Scientist: The target is a DUF4251 domain-containing protein: MKRFVFFISMIFVLFSCASSKNVTQAEIDNLNALIESKTFEIEAEWAEPMVTNAMAQIANAGLLPIGSNAGNINLVGNSNFFKMKKDTVAAYLPYFGERQAGGSYGGTDIGIEFEGVPKDLVVSEDKENSYKISFKIKDKNTTTENYNVIVRVYPSLSSTIYVNSTQKNSIRYRGKVLKTSEEK

The starting nanobody, numbered sequentially along its chain, is: QVQLVESGGSLVQPGGSLRLSCAASGRDFFFYIIGWFRQAPGKEREFVAAILWPGIGANYADSAKGRFTLSRDNTKNTVYLQMNSLKPDDTAVYYCAAVNLGLINQDGLDFDYWGQGTQVTVSS

Predicted starting complex, target first:
Amino acid sequence: MKRFVFFISMIFVLFSCASSKNVTQAEIDNLNALIESKTFEIEAEWAEPMVTNAMAQIANAGLLPIGSNAGNINLVGNSNFFKMKKDTVAAYLPYFGERQAGGSYGGTDIGIEFEGVPKDLVVSEDKENSYKISFKIKDKNTTTENYNVIVRVYPSLSSTIYVNSTQKNSIRYRGKVLKTSEEK
Amino acid sequence: QVQLVESGGSLVQPGGSLRLSCAASGRDFFFYIIGWFRQAPGKEREFVAAILWPGIGANYADSAKGRFTLSRDNTKNTVYLQMNSLKPDDTAVYYCAAVNLGLINQDGLDFDYWGQGTQVTVSS
Repeated sequence: MKRFVFFISMIFVLFSCASSKNVTQAEIDNLNALIESKTFEIEAEWAEPMVTNAMAQIANAGLLPIGSNAGNINLVGNSNFFKMKKDTVAAYLPYFGERQAGGSYGGTDIGIEFEGVPKDLVVSEDKENSYKISFKIKDKNTTTENYNVIVRVYPSLSSTIYVNSTQKNSIRYRGKVLKTSEEK
Repeated sequence: QVQLVESGGSLVQPGGSLRLSCAASGRDFFFYIIGWFRQAPGKEREFVAAILWPGIGANYADSAKGRFTLSRDNTKNTVYLQMNSLKPDDTAVYYCAAVNLGLINQDGLDFDYWGQGTQVTVSS
């Protein structure tokens, strides 16, 4: 009887641990190699803008993508990316929310777009065997808009991209690293 | 750059039907809200209906619910307003308008682009 009760309690504990922290060494090693290559692409699946009165009104009107709310916008079907390629970074990410003072008028610079050599690039290990990549870069189309960017990549290849701008409210994206077509 | 061209406005009898078209050009309209507004003589412009591109959801003013239906043709970049059970009160110039979710200002949903309008007349 005592051995049977101990066995049940031990199984219950193992089940709880497995469900909460199931990252393999192979996934960690693959992430390390990915980061060392400095060559990868992230596709955003969700945008997490600041919730504003305007976005709340649009949400209440039913004019957001399916499964969205004012703070979590579904990006399915939208072509977007963040790329790192050796010494350069590039992105095209949809933006939602309010523009700050000094934003472009006429609608030519709607999203977050950059391409070039990042400034102050720092790559560091972070919690949960993740990597944090931070840098500064100018907008591709308007030299007066500057971005501070933080990218996190996890062993599962889940990713977040945080962008702070002088002309846009900050925004976060959730997505994944794309598997390359050269994966053979 | 963005151009919106309405068409399909005409004279119709009460209880009749009409389909308005809004052809959009000049950029990619992903995450644009396309709306219809109308203005009768001597009245303020009023909201009729809106749809997110390429969304499924549509929003209708109370005066349009149950009678008007929005649809779109992505291959033609065109939004349609099907108007059924037309009443004399529906007589107005109908305008197509567009705004991107990323250009919404602090005070609400302001449409940045407007078409020239198309006249709908429902004669009794």

Colleague: All structures and binding outcomes here are computed, not measured.

Scientist: Is predicted binding lower or higher after the binder changes F30S and Q106S?

Colleague: Lower. F30 in CDR1 rests against target G77 and N78, and Q106 in CDR3 against target E98. The short serines only graze the target, so lost packing is a likely cause. The start remains the parent sequence.

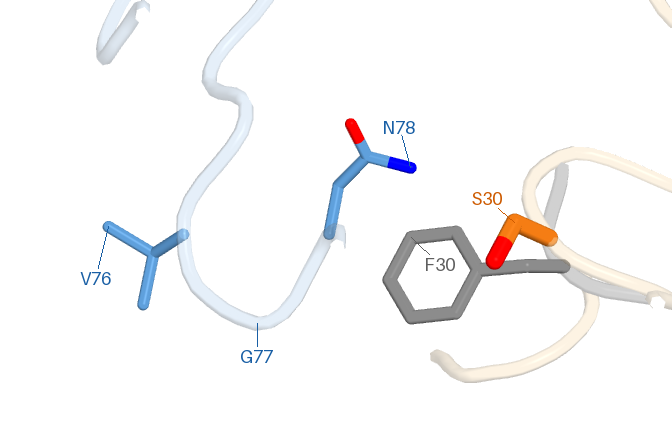
F30S beside target V76, G77 and N78, with the old side chain gray, the new orange and target residues blue. The close-ups each come from a single predicted structure, whose polar contacts are dashed; only those that persist from model to model count as bonds in the text.

Scientist: Is the F31W, I104L, Q106S variant predicted to bind more tightly or more loosely than the parent sequence?

Colleague: More loosely. F31 in CDR1 nestles among target P65, L75, N78, P94 and F96. The tryptophan instead lies along target Y92 to P94, hydrogen-bonding to Y92, and the pose shifts. In CDR3, L104 gains backbone bonds to target G97 and R99 while S106 makes little contact, but the binder loses some packing against target L63, P65 and G77.

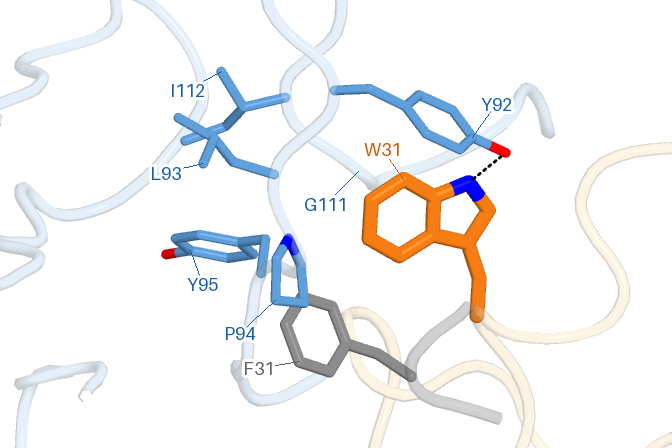
F31W near target Y92, L93 and P94, with the old binder laid onto the new pose.

Scientist: Should I expect L52A, N59F and L109F to leave binding intact, or change it?

Colleague: Expect a large change for the worse. In CDR2, L52 covers target L63 to P65 and N59 hydrogen-bonds to target A61's backbone; L109 in CDR3 meets target I58. Alanine offers less surface and phenylalanine cannot make that bond, though no reliable complex emerges to confirm either explanation.

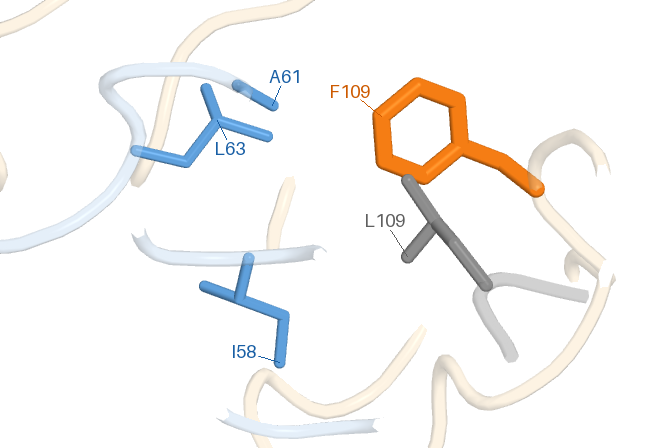
L109F beside target I58, A61 and L63.

Scientist: Is computed binding lower or higher with F30W, L52I and L101F?

Colleague: Much lower. L101 in CDR3 ordinarily fits against target I58 and F96. All three positions stay hydrophobic, suggesting that shape matters, but the variant cannot be placed with confidence.

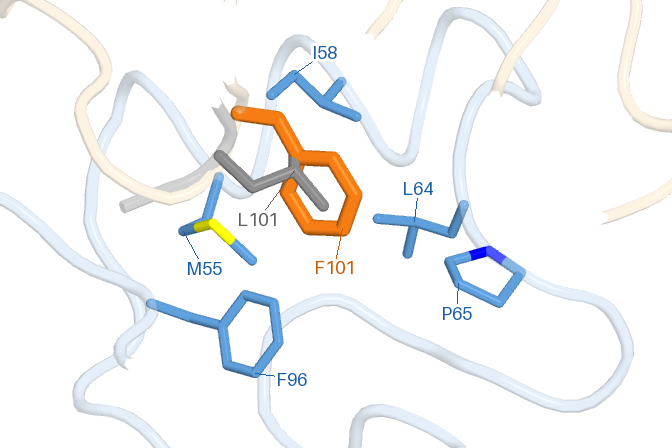
L101F among target I58, L64 and F96.

Scientist: Do R27K, I51A and L101H tighten or loosen predicted binding?

Colleague: They loosen it greatly, leaving the pose uncertain. Binder R27 and I51 only brush the target. Putting a polar histidine beside the target's hydrophobic I58 and F96 may be costly, though that change is not isolated.

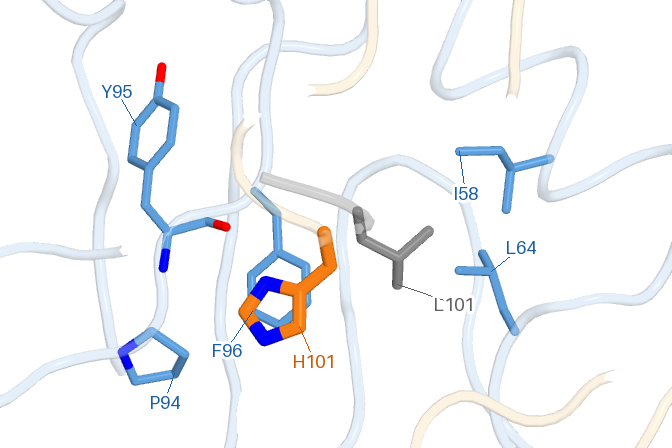
L101H near target I58, L64 and F96.

Scientist: Should I expect F31M, G57T and Y113N to preserve binding or alter it?

Colleague: Expect far weaker binding. The changes remove F31's well-surrounded ring and the tyrosine that hydrogen-bonds to target G106's backbone, and add bulk near target G62 and L63. Without a dependable pose, their effects remain unresolved.

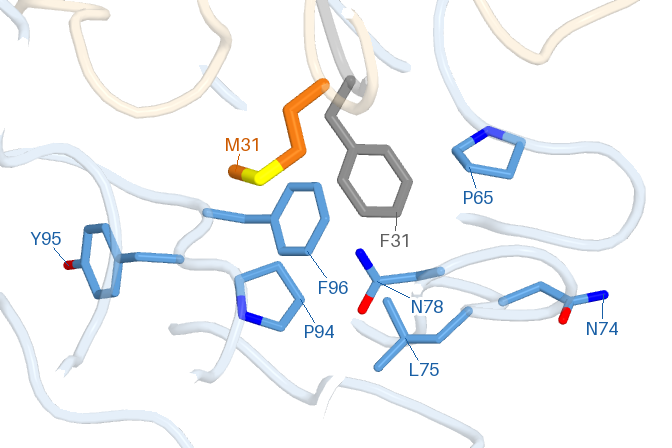
F31M among target P65, L75, P94 and F96.

Scientist: Is predicted affinity lower or higher after N59F, N100F and L103F?

Colleague: Far lower, with no trustworthy complex. In CDR3, N100 and L103 both lean on target I110, and L103 also on target R99. Two phenylalanines may fit poorly there, and N59's hydrogen-bonding group is removed again.

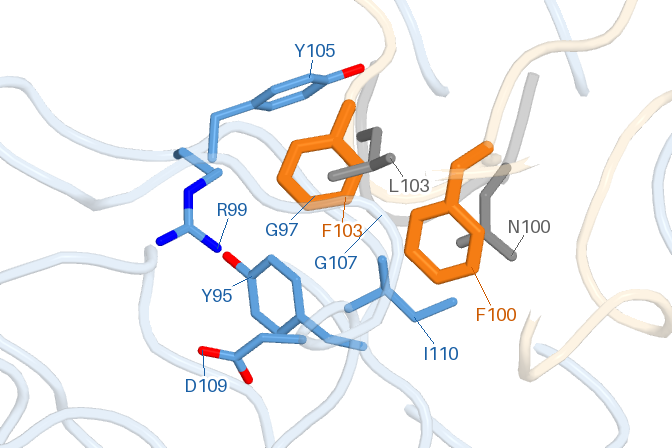
L103F and N100F near target R99, Y105 and I110.

Scientist: Is the Y32L, A50V, G57Q variant modelled as binding more tightly or more loosely?

Colleague: Much more loosely. Binder Y32 contacts target I110, while A50 and G57 skim target L63. Enlarging those two small residues could crowd CDR2, but the new arrangement is uncertain.

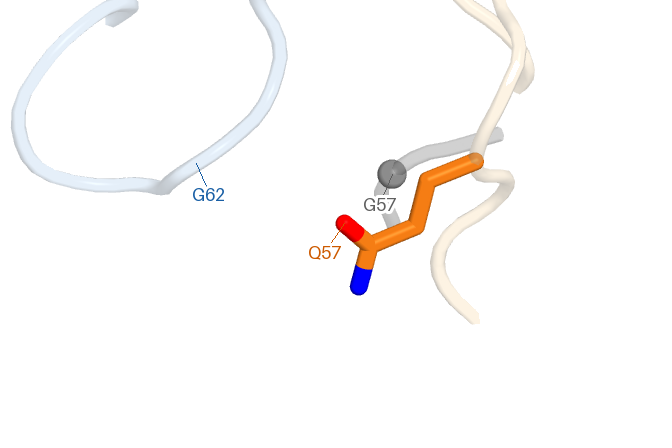
G57Q beside target G62.

Scientist: Would N59W and Q106N leave predicted binding intact?

Colleague: No, it worsens sharply, and no clear pose forms. Tryptophan probably cannot reproduce N59's bond to target A61, and asparagine shortens the side chain reaching target E98. The parent sequence is still the start.

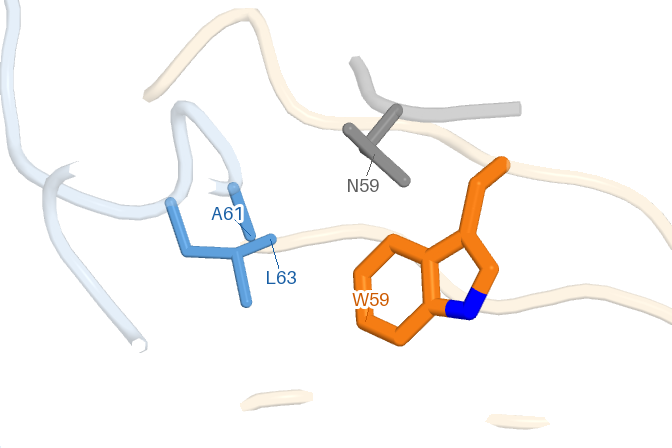
N59W beside target A61 and L63.

Scientist: Is predicted binding lower or higher with just I104L and Q106S?

Colleague: Higher, and this becomes the parent sequence. L104 keeps isoleucine's contacts with the target's helical A54 and I58 and adds backbone-to-backbone hydrogen bonds with target G97 and R99. Binder L101 also bonds to G97, while S106 makes only glancing contact. Moving the side-chain branch away from the backbone may let CDR3 pair with this target loop, though neither change is tested alone. The earlier variant with this pair differs only by F31W, so tryptophan is unfavorable in that setting.

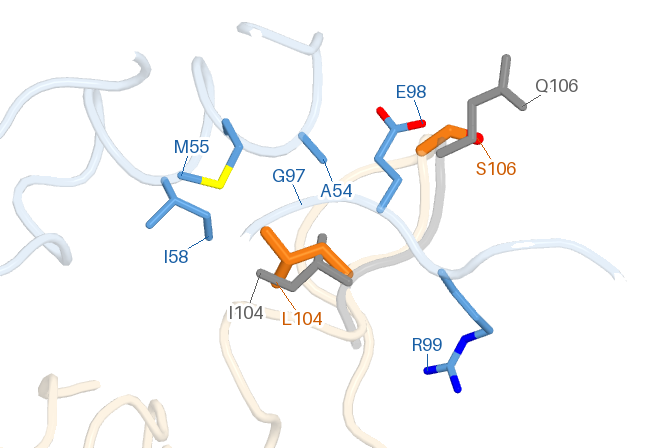
I104L and Q106S near target A54, I58, G97, E98 and R99.

Scientist: With F31S, I51M and L109R, is predicted binding tighter or looser than for this parent sequence?

Colleague: Far looser. S31 merely grazes target Y95 and F96, giving up the ring's broad packing. M51 has no lasting contact, and R109 trades leucine's packing against target I58 for a light touch on Q57. New contacts from binder W53 and L104 apparently cannot compensate.

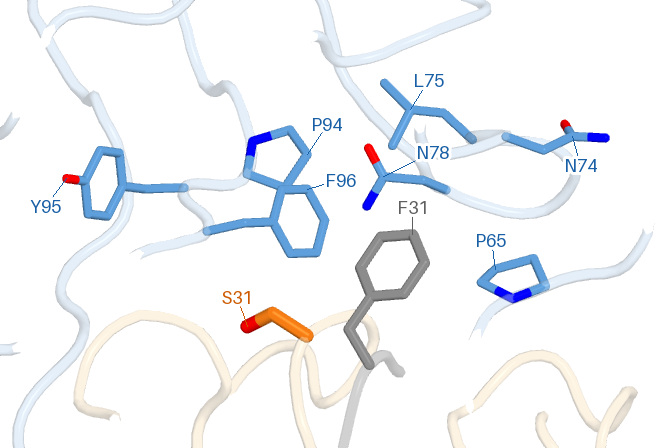
F31S among target P65, L75, P94 and F96.

Scientist: Should I expect A50D and G102S to maintain binding or change it?

Colleague: Expect it to worsen greatly. Binder A50 now sits against target L63, a poor neighbor for a charge. G102 runs beside target Y95 to E98, where a side chain might disturb backbone pairing. Both are inferences, since the pose is unresolved.

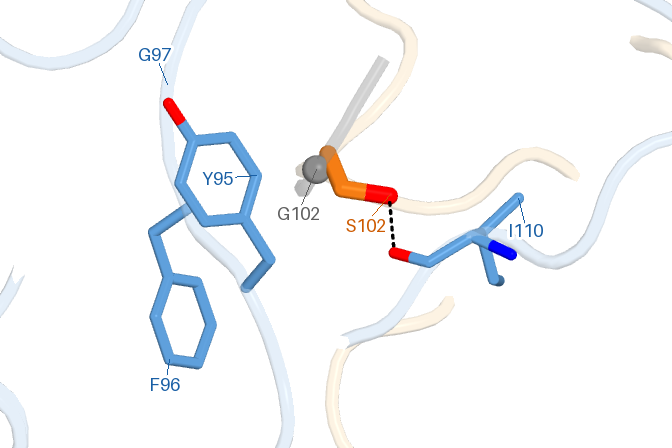
G102S near target Y95, F96 and G97.

Scientist: Is computed affinity lower or higher after F31M, G102A and Y113F?

Colleague: Much lower, without a reliable structure. Binder Y113 has no stable contact in this parent sequence, so suspicion falls more on losing F31's ring or adding a methyl near target G97.

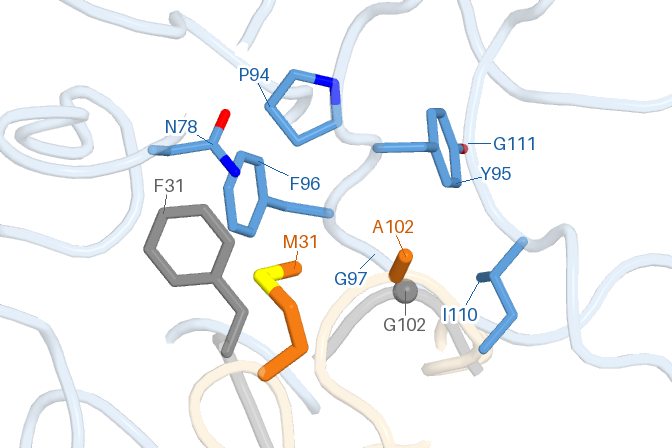
F31M and G102A near target P94, F96 and G97, with the variant laid onto the earlier design's pose.

Scientist: Is the L101G, D112L variant predicted to hold more tightly or more loosely?

Colleague: Far more loosely, and its placement is uncertain. Glycine removes the side chain lying against target F96 and may make CDR3 floppier, while leucine cannot keep D112's salt bridge with target R99.

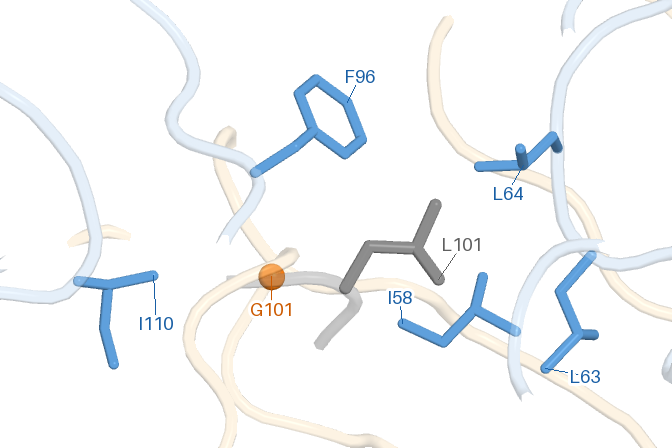
L101G near target I58, L64 and F96.

Scientist: Should F30L, L101F and L104I leave predicted binding intact, or change it?

Colleague: Change it, much for the worse. They remove the ring beside target G77 and N78 and alter both leucines whose backbones pair with target G97. That pairing may depend on leucine's shape, but there is no convincing pose to check.

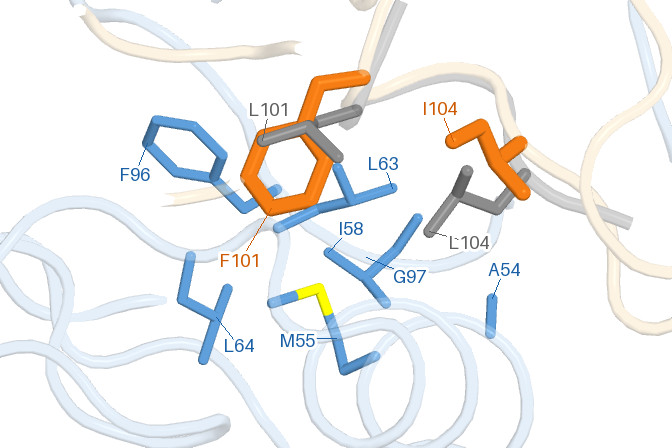
L104I and L101F near target A54, I58, F96 and G97.

Scientist: Is predicted binding lower or higher after N100D and D107E?

Colleague: Far lower. Binder position 100 still meets target I110, and 107 still brushes target Q57. However, L101 and L104 lose their backbone bonds to target G97, suggesting an indirect disturbance of CDR3, perhaps from the added charge.

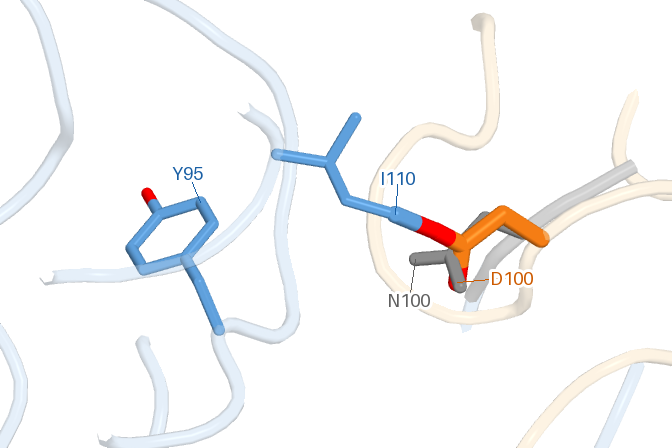
N100D beside target Y95 and I110.

Scientist: Is the F31W, N100H, L103Y variant predicted to bind more tightly or more loosely?

Colleague: More tightly, so all three changes are kept. W31 retains phenylalanine's partners and adds target I73. H100 stays against target I110. Y103 keeps leucine's contacts, reaches target Y105 and G106, and adds a backbone bond to target G97. No single change can take the credit, but tryptophan's fit seems to depend on the accompanying CDR3 residues.

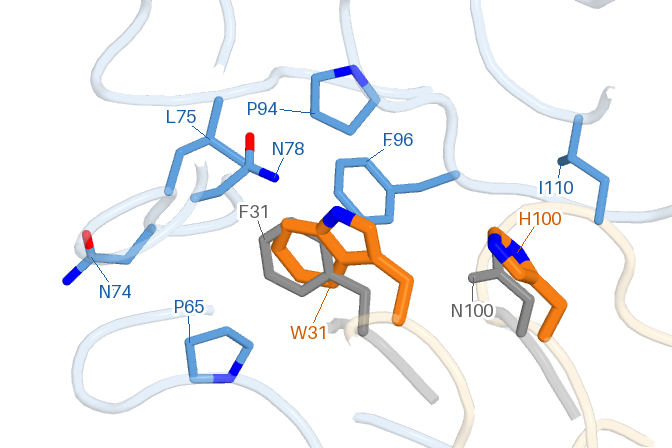
F31W and N100H near target P65, L75, F96 and I110.

Scientist: Which design is best overall?

Colleague: The one carrying F31W, N100H, L103Y, I104L and Q106S, predicted to bind far better than the start: QVQLVESGGSLVQPGGSLRLSCAASGRDFFWYIIGWFRQAPGKEREFVAAILWPGIGANYADSAKGRFTLSRDNTKNTVYLQMNSLKPDDTAVYYCAAVHLGYLNSDGLDFDYWGQGTQVTVSS

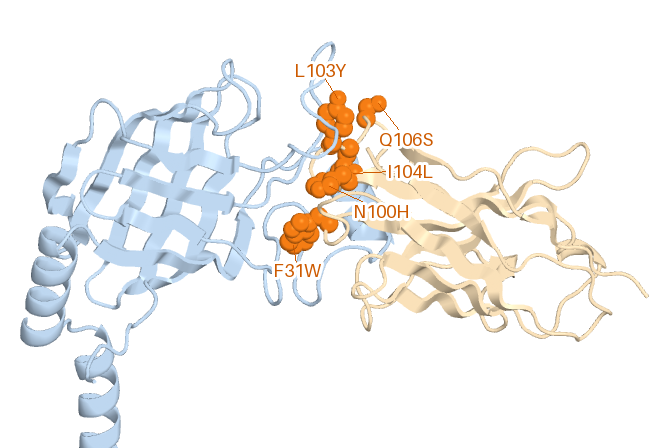
The final complex, with the target pale blue, the binder pale orange and side chains differing from the start as orange spheres.

Scientist: What does this target want from a binder?

Colleague: The predictions favor a CDR3 that pairs its backbone with target G97 and R99. That goes with leucines at binder 101 and 104 against target I58, glycine at 102, and H100 and Y103 over target I110, while binder D112 balances target R99's charge.

They also favor aromatics at binder 30 and 31, with W31 helpful only as part of the set including H100 and Y103. Binder I33, A50, L52 and L109 cover the hydrophobic patch around target I58 and L63, and N59 supplies a hydrogen bond to target A61.

Although the changes come in groups, the predictions argue against shrinking the CDR1 aromatics, putting bulky rings at binder 59, replacing L101, enlarging G57 or G102, and introducing charge at 50, 100 or 109.